# Minibinder design against a DUF4440 domain-containing protein

The target was a DUF4440 domain-containing protein from Erysipelotrichales.

Target sequence: MYNTLLQLEKDFFKISKITDIIWLNDTLHDDFKEIGSSGLVFNKQDTMKALSSLKSNKEIAIYNFEFLNLKLDCWMVHYVTKDKNEMTYRTSIWLKEDRLKIIFHQATKLNGQHTLNES

Starting minibinder: QQRRFSPARRQRFINALQAQIGFTEGVLRENDEEDDGEDEETKRRFREALEEILRLLRAIKRIVEEQ

All structures and changes in binding described here came from prediction, and none was measured.

## Design 1: E52R

E52, in the binder's second helix, formed a salt bridge with the target's K33. Mutating it to arginine was computed to be unfavorable, and the starting sequence remained the baseline. No reliable binding pose emerged. The reversed charge probably set up a repulsion with K33.

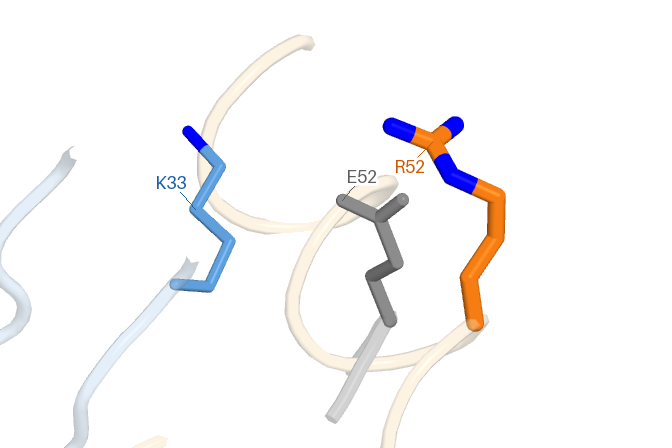
E52R beside the target's K33, with the old side chain in gray, the new one in orange and target residues in blue. Throughout, dashed lines are the polar contacts of just the one model drawn; the text goes by what most predictions agree on, which may be fewer bonds.

## Design 2: A16S

A16, in the binder's first helix, rested against the target's H78. With serine there, the modelled interface deteriorated, and the mutation was dropped. The binder could not be placed with confidence. A hydroxyl may be costly to bury at a spot that suits a nonpolar side chain.

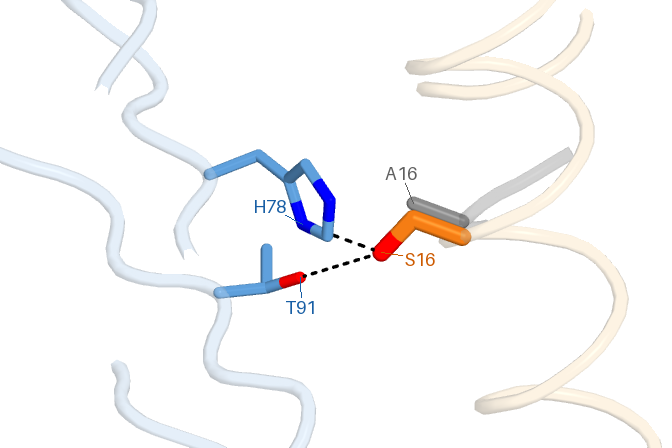
A16S with the target's H78 and T91.

## Design 3: A19M

The binder's A19, also in the first helix, touched the target's Y89. Methionine was computed to be favorable, and this design became the baseline.

M19 kept the Y89 contact and reached the target's L110, suggesting that the long, flexible side chain covered nonpolar surface beyond alanine's reach. Elsewhere, the binder's A16 also met Y89, and its Q67 gained a hydrogen bond to the target backbone at L70.

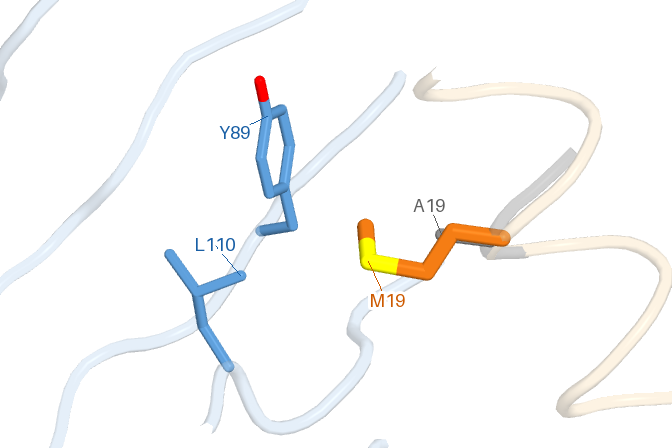
A19M with the target's Y89 and L110.

## Design 4: Q20L

Q20, in the binder's first helix, lay against the target's T91 and Q106, hydrogen bonding to T91 and, through its own backbone, to Q106. Leucine made the modelled interface deteriorate and was not kept.

L20 touched both residues but made neither hydrogen bond. The binder's F23 also lost the target's I35 and S37, although its R9 and L50 picked up the target's L68 and V41, respectively. Nonpolar packing seemed a poor substitute for an amide that could pair with the T91 hydroxyl.

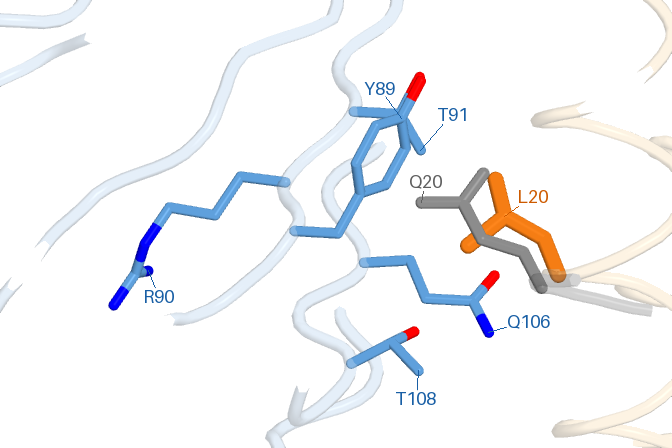
Q20L with the target's Y89, T91, Q106 and neighboring residues.

## Design 5: R12D

The binder's R12 formed a salt bridge from the first helix to the target's E66. The mutation to aspartate was computed to be strongly unfavorable, leaving the baseline unchanged. The prediction gave no dependable pose. Aspartate removed the positive partner of E66 and probably added repulsion between the carboxylates.

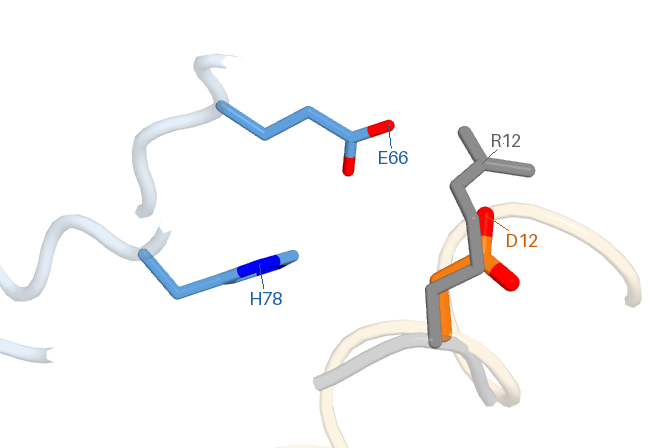
R12D with the target's E66 and H78.

## Design 6: I53L

From the binder's second helix, I53 sat on a hydrophobic patch made of the target's I35, V41 and F104. On mutation to leucine, the modelled interface deteriorated sharply, and isoleucine stayed.

L53 retained I35 and F104 but traded V41 for the target's K33. The binder also lost the salt bridge from E52 to K33, the packing of L56 on F104 and the hydrogen bond from Q67 to the L70 backbone. Leucine is the same size as isoleucine but branches farther from the backbone, which may have disturbed how the whole helix was seated.

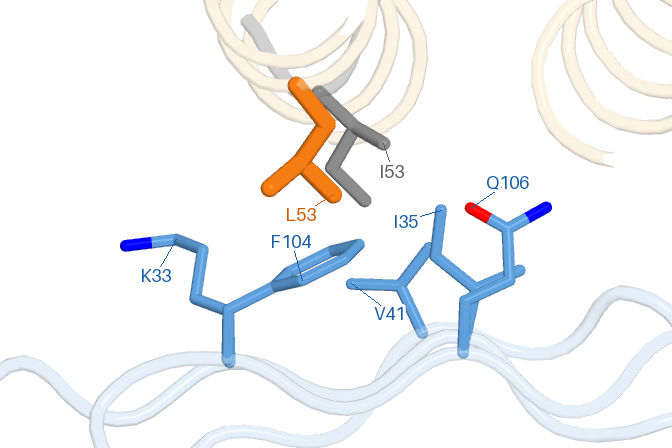
I53L with the target's K33, I35, V41, F104 and Q106.

## Design 7: R9Y

R9, in the binder's first helix, made a salt bridge with the target's E66 and a hydrogen bond to the target backbone at F67. Tyrosine was computed to be unfavorable and was set aside.

Y9 preserved the backbone hydrogen bond and lay against E66, while the binder's R4 gained a contact with F67. The salt bridge was gone, but this design alone could not show whether that loss or the fit of the bulky ring was responsible.

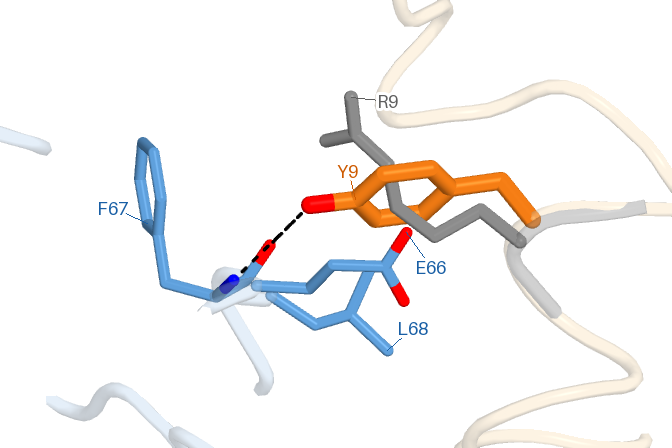
R9Y with the target's E66, F67 and L68.

## Design 8: R12L

This mutation put leucine in place of the binder's R12, the salt-bridge partner of the target's E66. The modelled interface deteriorated markedly, so the baseline kept arginine.

L12 found no lasting contact with the target, and the binder's F23 lost the target's S37. Since an uncharged residue was heavily penalized just as aspartate had been, the pairing of arginine with E66 appeared valuable in itself.

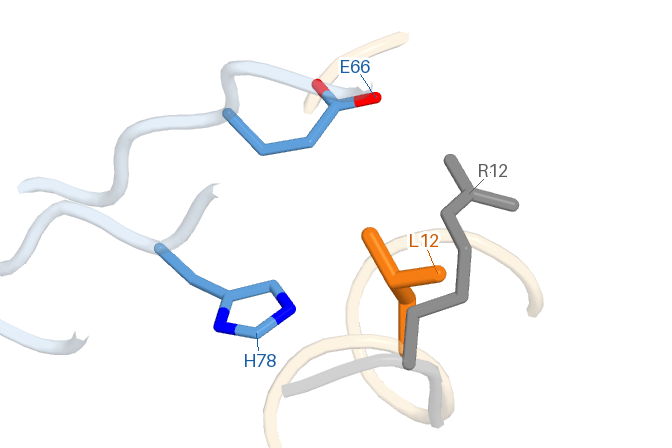
R12L with the target's E66 and H78.

## Design 9: Q67Y

Q67, the binder's C-terminal residue, hydrogen bonded to the target backbone at L70. Tyrosine was computed to be about neutral and was not carried forward.

Y67 lay against the target's L68 and N69 and hydrogen bonded to the N69 backbone instead. The new contacts may simply have offset the old one, or this chain end may have contributed little either way.

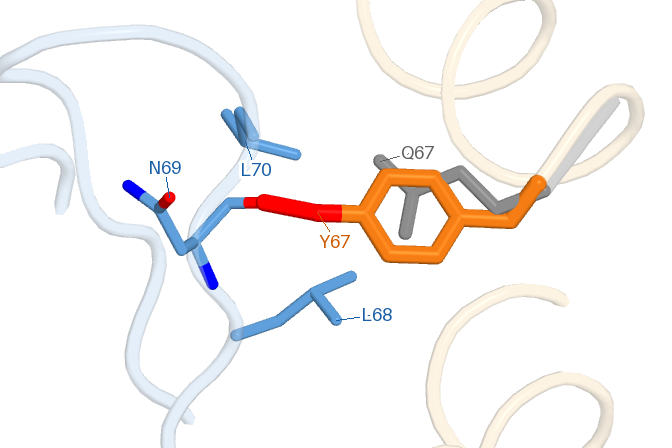
Q67Y with the target's L68, N69 and L70.

## Design 10: Q2M

Q2, in the binder's N-terminal loop, touched the target's F67. With methionine, the modelled interface was essentially unchanged in quality, and the baseline stood.

M2 made no persistent contact with the target, while the binder's R9 gained one with the target's L68. The contact from this probably mobile tail seemed dispensable.

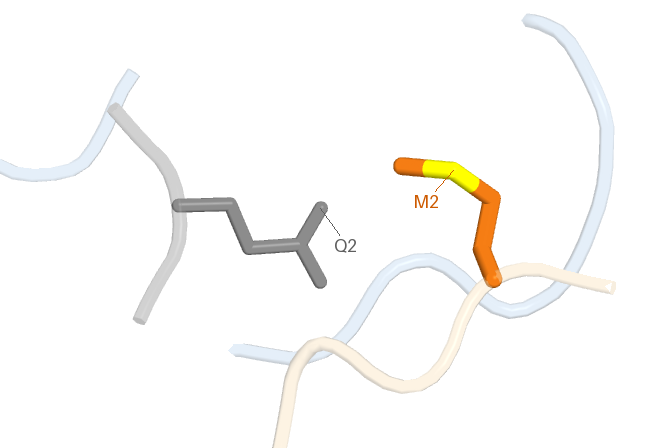
Q2M, with the old binder superimposed on the new pose and no target residue near enough to draw.

## Design 11: L50F

L50, in the binder's second helix, only grazed the target's I35 and V41. Phenylalanine was computed to be highly unfavorable and was discarded. No trustworthy pose was found. Light contact need not mean spare room: the rigid ring may have crowded the interface or upset the packing between the binder's own helices.

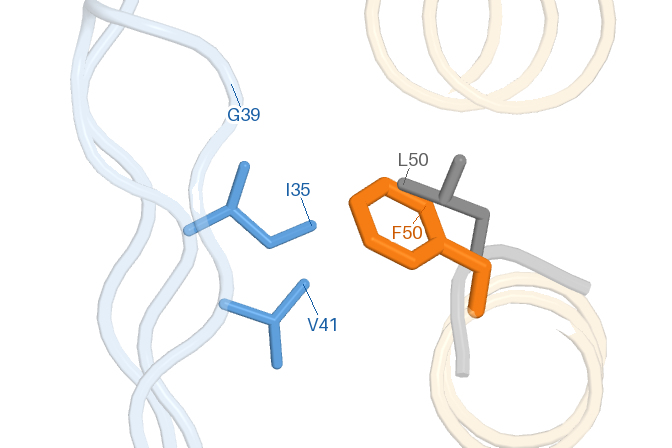
L50F with the target's I35, G39 and V41.

## Design 12: R9N

Asparagine replaced the binder's R9, which bonded to the target's E66 side chain and F67 backbone. The modelled interface deteriorated severely, and the mutation was not adopted. With no credible pose, there were no new contacts to explain the result. Asparagine is too short to reach as arginine does and is also a poor helix former, and either could have mattered.

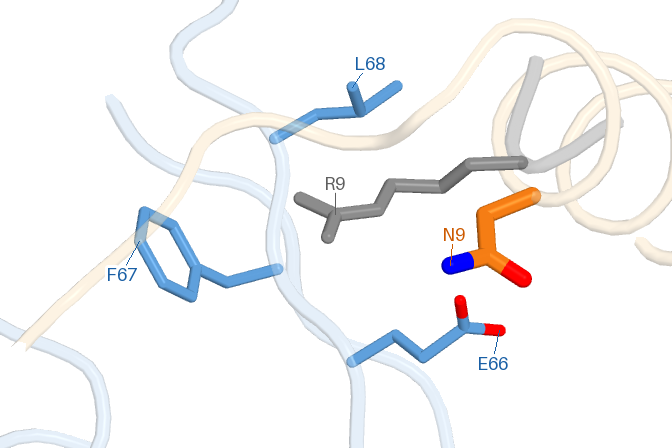
R9N superimposed on the earlier design's pose, with the target's E66, F67 and L68.

## Design 13: R9V

The binder's R9, with its links to the target's E66 and F67, was next mutated to valine. This was computed to be roughly neutral, and arginine remained in the baseline.

V9 only brushed E66 and made neither polar interaction. Those bonds therefore appeared nonessential, and their loss alone could not account for the tyrosine or asparagine results. The contacts did not explain why only valine was tolerated.

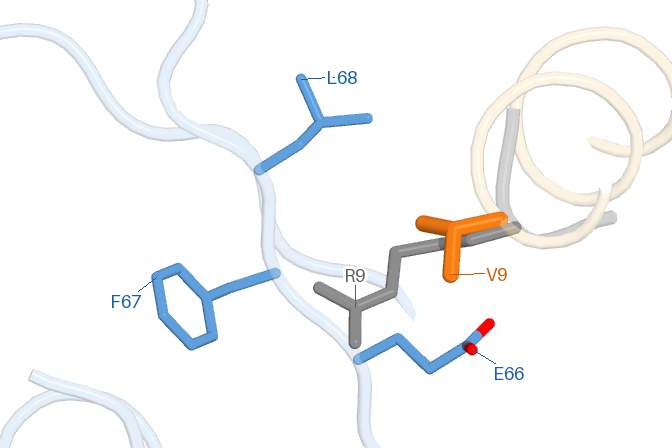
R9V with the target's E66, F67 and L68.

## Design 14: T24F

T24, in the binder's first helix, hydrogen bonded to the target's Q106. With phenylalanine the modelled interface deteriorated greatly, so threonine was retained. The binder had no well-defined placement. The mutation removed a hydroxyl and added a large ring where space was probably tight, and the two effects could not be separated.

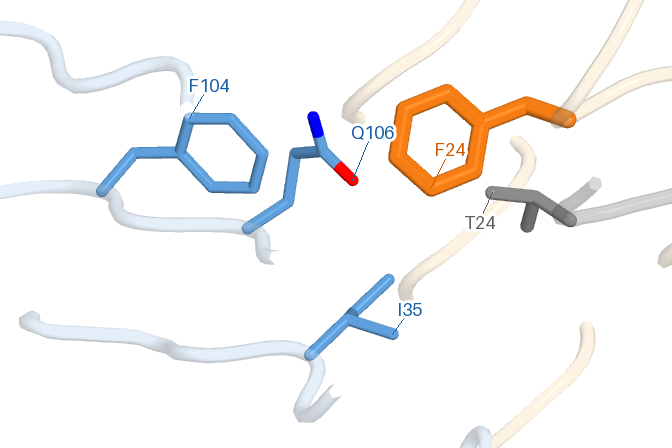
T24F with the target's I35, F104 and Q106.

## Design 15: Q20N

Asparagine shortened the binder's Q20, which touched and hydrogen bonded to the target's T91 and Q106. The modelled interface improved, giving a new baseline that carried A19M and Q20N.

N20 kept the hydrogen bond to T91, the bond from its backbone to Q106 and the packing on Q106, though it no longer packed against T91. The binder's I63 gained the target's L70, while M19 lost the target's L110. Taken with the leucine result, this suggested that the site preferred an amide. The shorter one may have made the same bonds with less flexibility to give up.

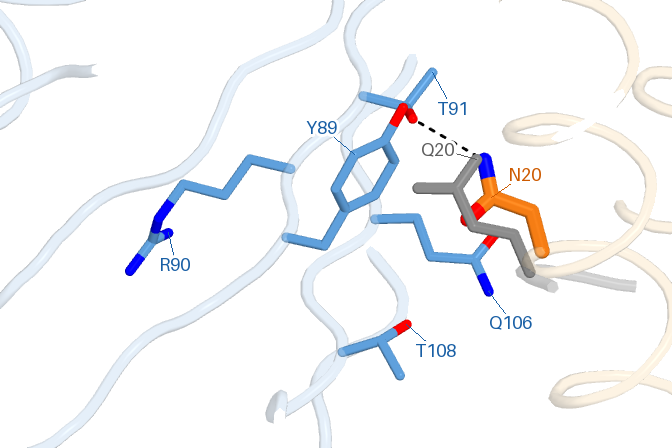
Q20N with the target's Y89, T91, Q106 and neighboring residues.

## Design 16: F23R

F23, in the binder's first helix, lay across the target's I35, S37, G39 and T108. Arginine was computed to be very unfavorable, and the baseline did not change.

R23 hydrogen bonded to the target's T108 and to its backbone at G36, S37 and A107. Elsewhere, the binder's A16 lost the target's H78, and its F46 and I53 lost V41. The binder's Q2, L50 and I53 gained the target's F67, V41 and K33, respectively. The new hydrogen bonds probably could not repay the cost of burying a charge and removing a flat ring from a surface that glycine left shallow and open.

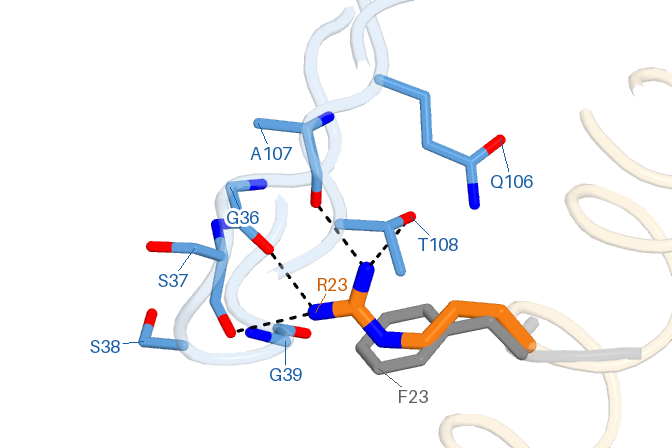
F23R with the target's G36 to G39 and Q106 to T108.

## Design 17: E52D

Aspartate shortened the binder's E52, the salt-bridge partner of the target's K33, while keeping its charge. The modelled interface neither improved nor deteriorated appreciably, and the baseline kept glutamate.

D52 made only marginal contact with K33. A close salt bridge thus seemed optional, which supported the idea that E52R had suffered from introducing a positive charge.

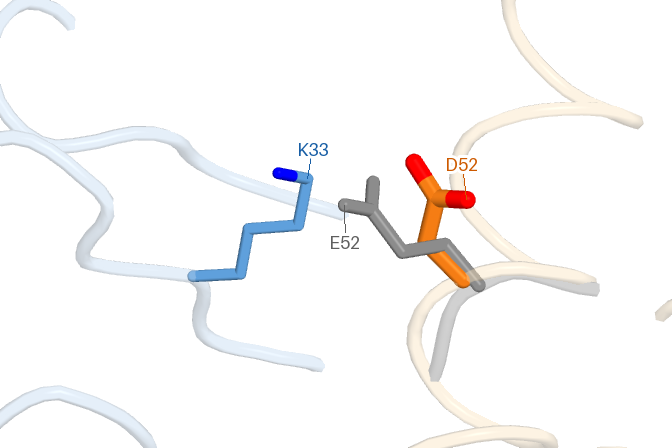
E52D with the target's K33.

## Design 18: A16V

In the baseline, the binder's A16 touched the target's H78 and Y89. Valine was computed to be favorable, and the mutation was kept.

V16 held those contacts and added the target's M76. Its extra methyl groups probably filled a small hydrophobic space, consistent with the poorer result for polar serine.

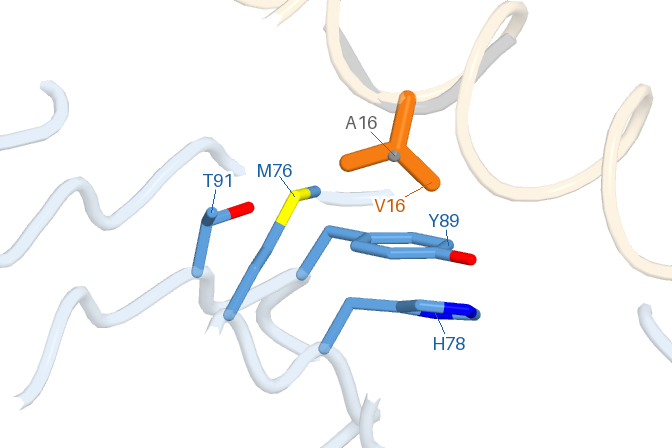
A16V with the target's M76, H78, Y89 and T91.

## The resulting design

The best design was design 18, which combined A16V, A19M and Q20N, all in the first helix. Its modelled interface was greatly improved over the start and was predicted with confidence.

Final minibinder: QQRRFSPARRQRFINVLQMNIGFTEGVLRENDEEDDGEDEETKRRFREALEEILRLLRAIKRIVEEQ

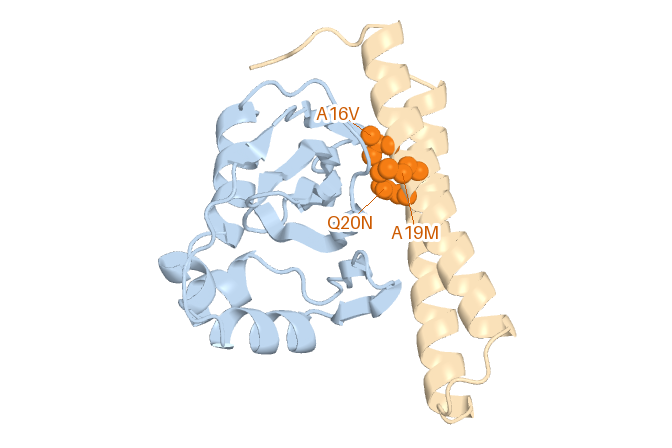
The final complex, with the target in pale blue, the binder in pale orange and the mutated side chains as orange spheres.

## What the predictions favored

The predictions favored two helices laid across the target's strands, with mostly nonpolar packing and a few well-placed polar groups. The first helix needed arginine at 12 for the target's E66, a compact hydrophobic residue at 16 for M76, H78 and Y89, and phenylalanine at 23 over I35, S37, G39 and T108. It benefited from methionine at 19 against Y89 and a short amide at 20 for T91 and Q106.

In the second helix, isoleucine at 53 suited the target's I35, V41 and F104, and either acidic residue served at 52, near K33. Other nonpolar contacts were present but untested, notably the binder's F13 on the target's E66 to L68, M76 and H78, its L56 and L57 on F104, and its I60 on L70 and I93.

The predictions argued against removing the binder's positive charge at 12, introducing arginine at 23 or 52, and placing phenylalanine at 24 or 50. Serine at 16 and leucine at 20 or 53 were also disfavored. Position 9 accepted arginine or valine but not tyrosine or asparagine, while the mutations tried at 2 and 67 made little predicted difference.